The target is a PemK/MazF family toxin from a type II toxin-antitoxin system of Actinomycetes: MIGGLHRGSVWVADFEPPIGRRPVVVLTRDAAIPVLTNVTVALITRSAVGSPAEVPLGAAEGLRQDCVANCDNIHTVAVRQLVSRVGELGPERLQRLAGAIRIALDV

The starting binder is a nanobody, numbered sequentially along its chain: QVQLQESGGGLVQAGGSLRLSCAASGTISSFSIMGWYRQAPGKEREFVAAINGNGITDYADSVKGRFTISRDNAKNTVYLQMNSLKPEDTAVYYCAVLGQSEDDLRWTQYWGQGTQVTVSS

The site combines a hydrophobic strand surface (target Val12, Pro23, Ile44 and Val86), a loop from Ala59 to Gln65, and several arginines. The nanobody's CDR1 meets that loop, CDR2 sits near target Arg85, and CDR3 reaches across the strands and loop. All structures and binding effects here are computed estimates that experiments would have to confirm.

The first candidate is E102Q in CDR3. Binder Glu102 packs and forms a salt bridge with target Arg64, while its backbone hydrogen-bonds to Gln65. For binding, the substitution is predicted to be detrimental. No reliable pose emerges, but glutamine keeps the size and drops the charge, so the lost salt bridge is the likely cause.

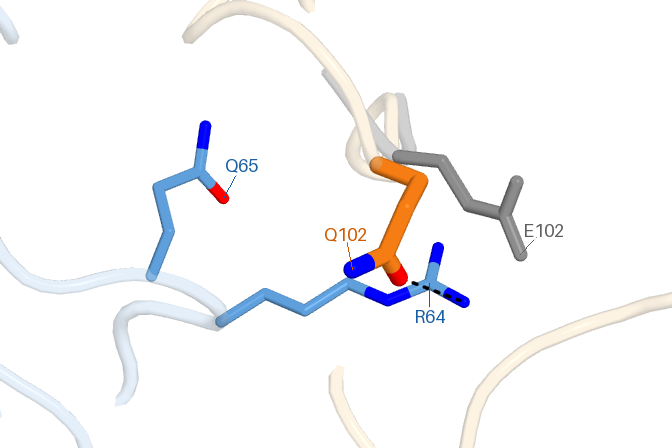
E102Q with target Arg64 and Gln65, showing the old side chain in gray, the new one in orange and target residues in blue. Dashes in these pictures mark polar contacts in a single prediction; the discussion ignores those that don't recur across predictions.

Next is W107R. In CDR3, Trp107 rests on target Val12, Arg21 and Val86 and makes a backbone-to-backbone hydrogen bond with Arg21. Upon substitution, the modelled complex forms far less readily, with no dependable pose. A positive charge probably fits poorly between valines and an arginine.

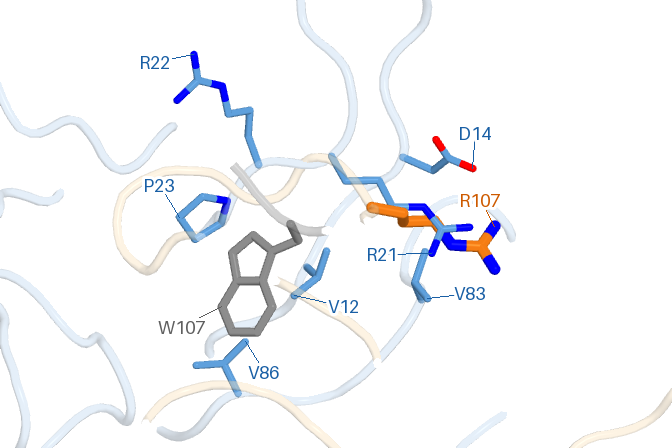
W107R, overlaid on the earlier pose, near target Val12, Arg21 and Val86.

L98F replaces a CDR3 leucine that lies against target Val12. It seems to diminish predicted affinity. The binding geometry is uncertain, though a rigid ring may be too bulky here.

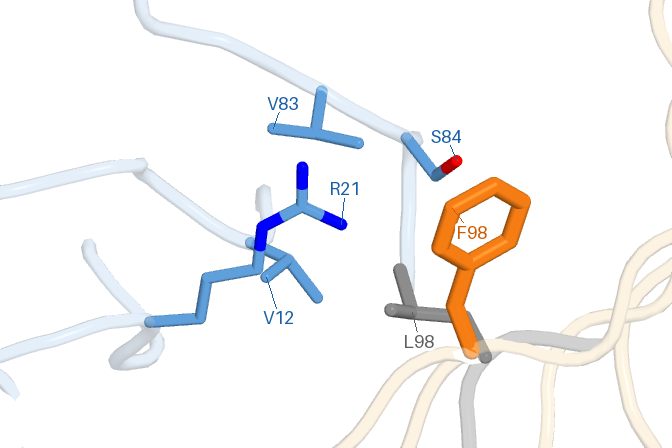
L98F, overlaid on the earlier pose, near target Val12, Arg21, Val83 and Ser84.

D58E lengthens a CDR2 aspartate that touches target Ile2 and forms a salt bridge with Arg85. The substitution reduces computed affinity and leaves the pose in doubt. Since the charge is conserved, the shorter reach presumably matters.

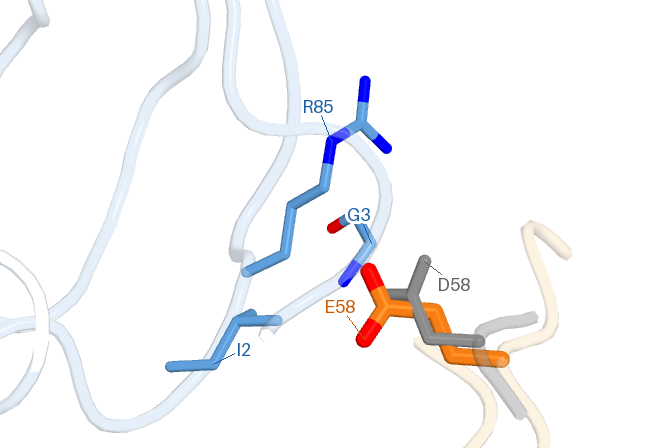
D58E with target Ile2, Gly3 and Arg85.

In CDR1, F31H changes a phenylalanine lying across target Ala59, Gly62, Leu63 and Arg64. This is predicted to be strongly detrimental, and no trustworthy pose results. Histidine is aromatic, but perhaps too small and polar to cover this loop.

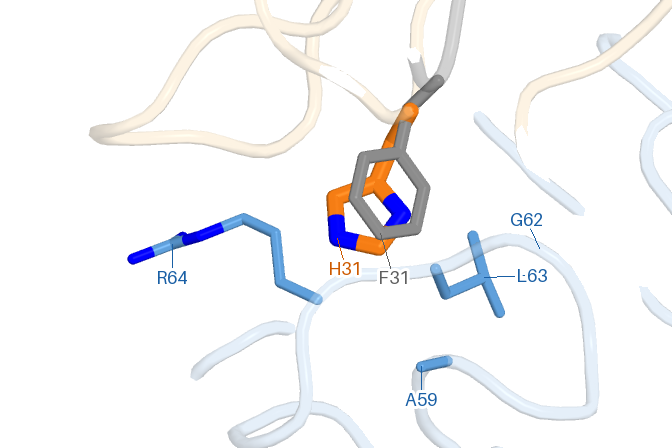
F31H with target Ala59, Gly62, Leu63 and Arg64.

F31A trims the same loop-covering ring to a methyl group. The complex is expected to form much less readily, again without a settled pose. Alanine is nonpolar, so the position appears to need surface area as well as hydrophobicity.

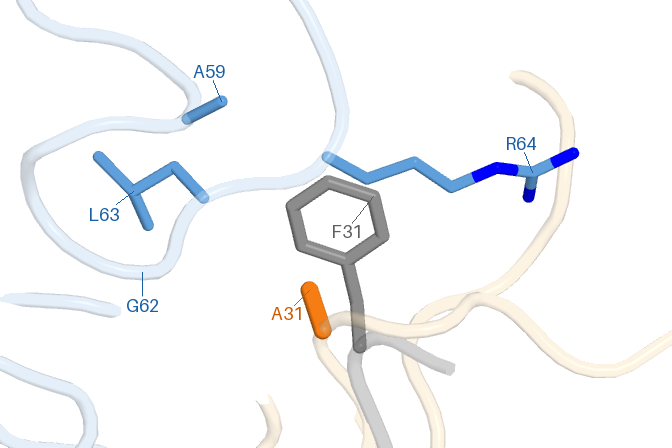
F31A with target Ala59, Gly62, Leu63 and Arg64.

D104Y alters a CDR3 residue whose only contact is a hydrogen bond from its backbone to target Gln65. It seems to diminish predicted affinity sharply, with no reliable pose. That contact doesn't explain the loss, though aspartate may shape CDR3 or complement nearby target arginines.

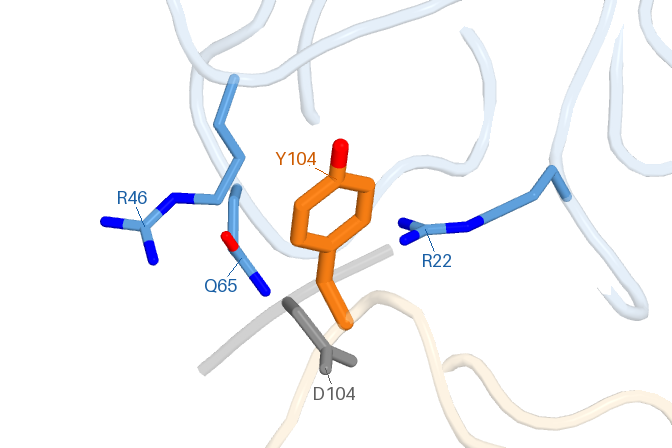
D104Y, overlaid on the earlier pose, near target Arg22, Arg46 and Gln65.

W107Y returns to the tryptophan on target Val12, Arg21 and Val86. The substitution enhances predicted affinity, making this candidate the incumbent. Tyr107 keeps Val12 and both contacts with Arg21, and trades Val86 for Pro23. Binder Leu105 gains target Cys67, although binder Ser29, Gln100 and Glu102 each lose a contact with Arg64 or Gln65. Unlike arginine, tyrosine preserves an uncharged aromatic face, and its smaller ring may seat better than tryptophan's.

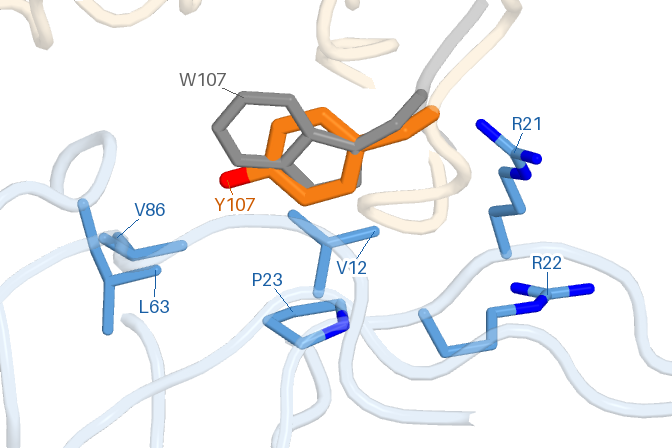
W107Y with target Val12, Arg21, Pro23 and Val86.

I56L changes a CDR2 isoleucine that only grazes target Arg85. For binding, it is computed to be beneficial and is carried forward. Leu56 packs against Arg85, probably because branching farther from the backbone helps it reach the arginine's aliphatic stem.

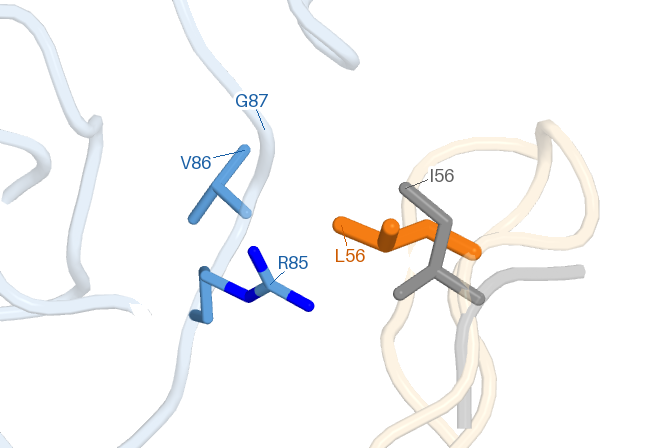
I56L with target Arg85, Val86 and Gly87.

L105Y enlarges a CDR3 leucine nestled among target Pro23, Ile44, Thr45, Arg46, Arg64 and Cys67. Upon substitution, the modelled complex forms far less readily. Tyr105 adds a hydrogen bond to the backbone of target Asp66 but loses Ile44 and Arg64, and binder Gln100 stops packing on Arg64. The new bond apparently cannot repay a poorer fit in the pocket.

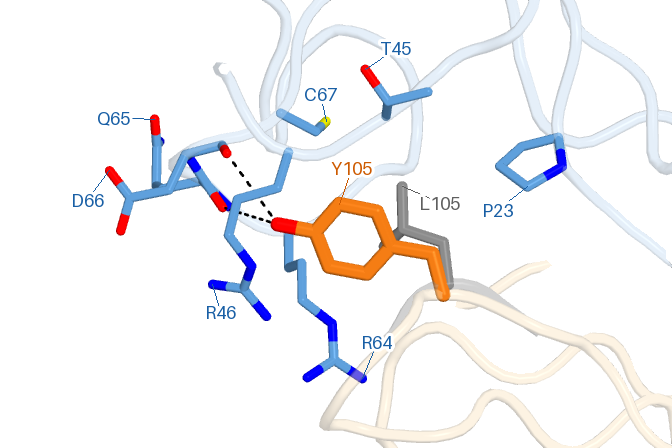
L105Y with target Pro23, Thr45, Arg46, Asp66 and Cys67.

R106E reverses a charge in CDR3. Binder Arg106 hydrogen-bonds to the backbone of target Pro18 and lies against the like-charged Arg22. The change seems to enhance predicted affinity and joins the incumbent. Glu106 still packs on Arg22 and now forms a salt bridge with it. Turning repulsion into attraction likely outweighs losing the Pro18 bond and the packing of binder Phe31 on Ala59 and Gln100 on Arg64.

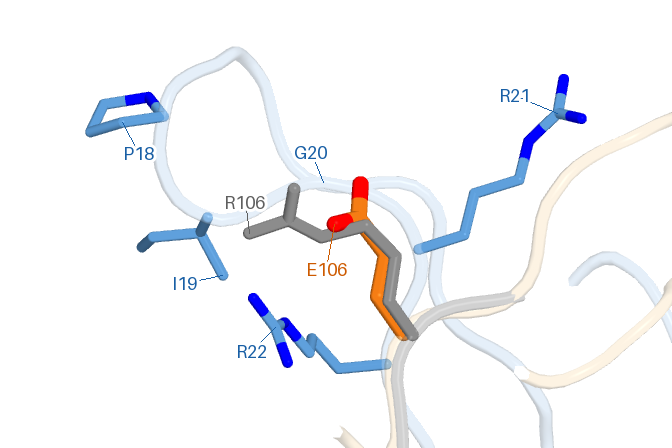
R106E with target Pro18 and Arg22.

F31E puts an acid in place of the ring now resting on target Gly62, Leu63 and Arg64. The substitution greatly reduces computed affinity and yields no credible pose. Even with Arg64 nearby, charge seems no replacement for the broad nonpolar face that histidine and alanine also lack.

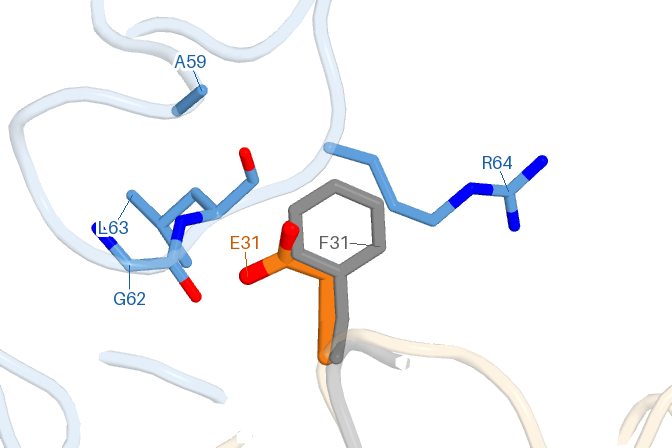
F31E, overlaid on the earlier pose, near target Ala59, Gly62, Leu63 and Arg64.

E106Y swaps the glutamate paired with target Arg22 for an aromatic residue. This is predicted to be highly detrimental, and the pose is unresolved. Tyrosine can stack on arginine but cannot balance its charge, which may be what counts here.

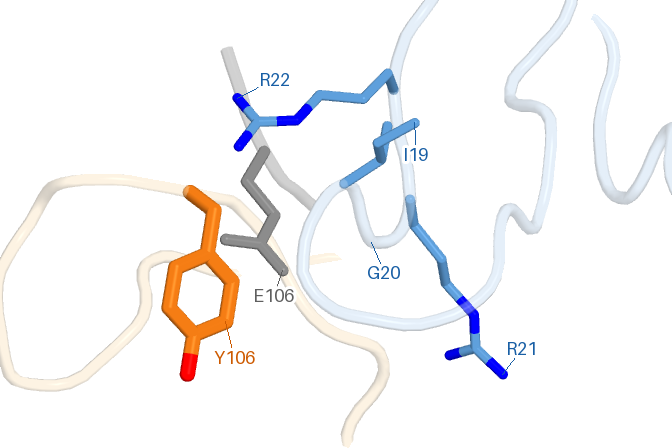
E106Y, overlaid on the earlier pose, near target Arg21 and Arg22.

G99E adds a side chain to a CDR3 glycine with no consistent target contact. The complex is expected to form more readily, so this candidate becomes the incumbent. Glu99 gives target Arg64 a second salt bridge, binder Phe31 regains Ala59, and binder Gln100 recovers hydrogen bonds with Arg64. The extra charge pair plausibly steadies CDR3 against the target loop.

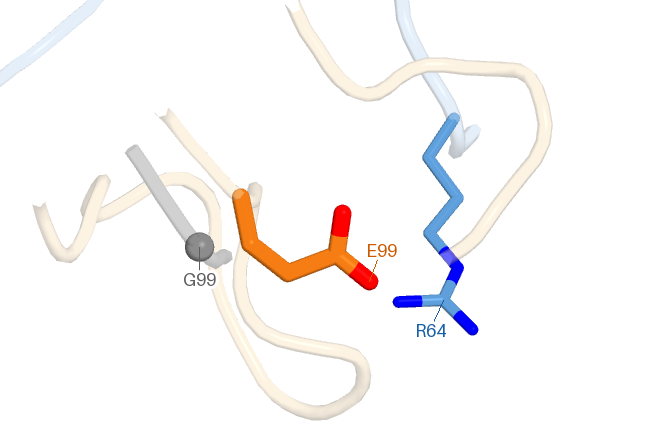
G99E with target Arg64.

T108P changes another CDR3 residue that makes no lasting target contact. It seems to diminish predicted affinity severely, leaving no reliable pose. Contacts offer no explanation, but proline may distort the backbone beside binder Tyr107.

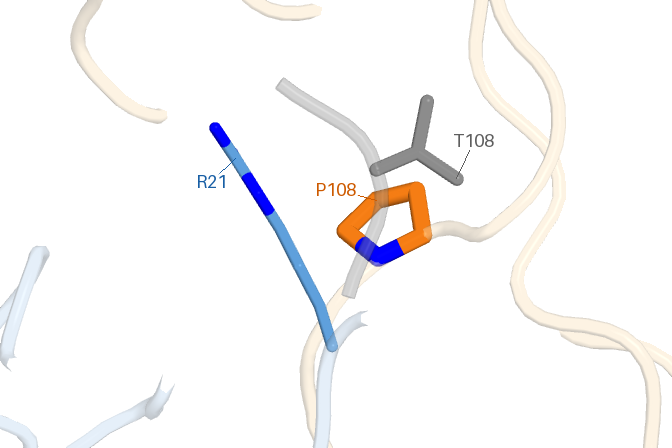
T108P with target Arg21.

E106Y is tried again, now with Glu99 present, replacing the same salt-bridge partner of target Arg22. The substitution again greatly reduces computed affinity. This time Tyr106 lands on target Val12 and Pro23, the surface Tyr107 occupies in the incumbent. That suggests the binding arrangement shifts without the charge pair.

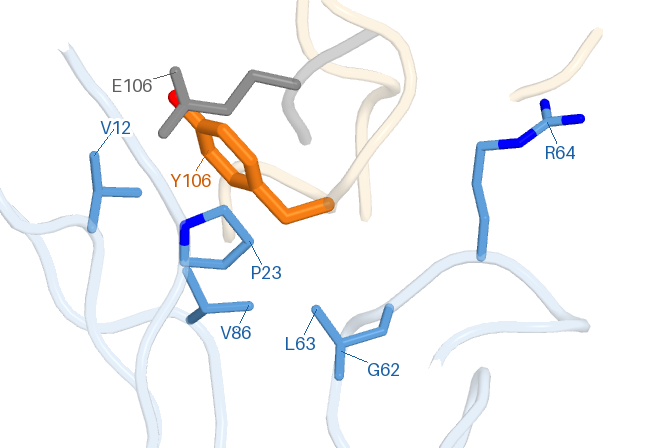
E106Y near target Val12 and Pro23, with the earlier binder overlaid on the new pose.

T57G removes a CDR2 side chain from a position that just brushes target Arg85. For binding, it is predicted to be roughly neutral, and the incumbent stays. Gly57 is equally peripheral, so the threonine probably contributes little, although binder Phe31 loses Gly62 and Glu102 loses its backbone bond to Gln65.

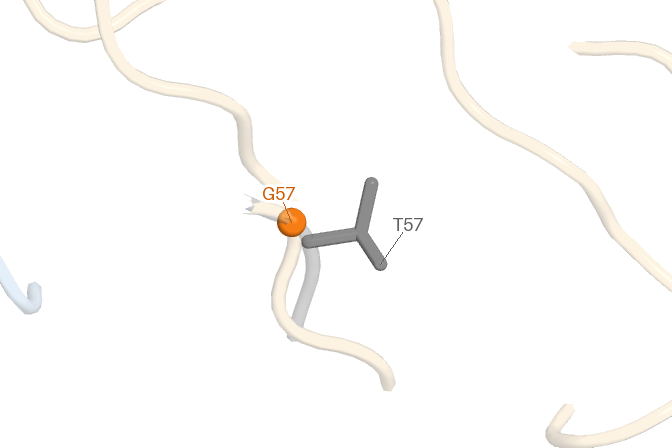
T57G, with no target residue close enough to be drawn.

The best design carries I56L/G99E/R106E/W107Y, has a confidently modelled interface, and is predicted to bind far better than the start: QVQLQESGGGLVQAGGSLRLSCAASGTISSFSIMGWYRQAPGKEREFVAAINGNGLTDYADSVKGRFTISRDNAKNTVYLQMNSLKPEDTAVYYCAVLEQSEDDLEYTQYWGQGTQVTVSS

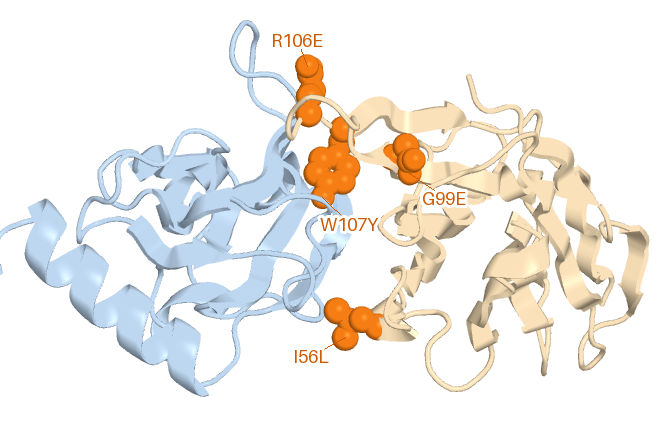
The final complex, with the target in pale blue, the binder in pale orange and side chains that differ from the start as orange spheres.

Against this target, the predictions favor acids placed to meet its arginines: binder Glu99 and Glu102 at Arg64, Glu106 at Arg22, and the short Asp58 at Arg85. They also favor well-fitted packing, with binder Phe31 over the Ala59 to Arg64 loop, Leu56 on Arg85, Leu98 on Val12, Leu105 in the pocket around Pro23 and Ile44, and Tyr107 on Val12, Arg21 and Pro23. Backbone hydrogen bonds from CDR3 to target Arg21, Arg46, Arg64 and Gln65 complete this arrangement.

In the binder, the predictions argue against arginine at 106 or 107, removing the acids at 102, 104 or 106, and aromatic rings in place of Leu98 or Leu105. They likewise disfavor small or polar replacements for Phe31, even an acid, and proline at 108.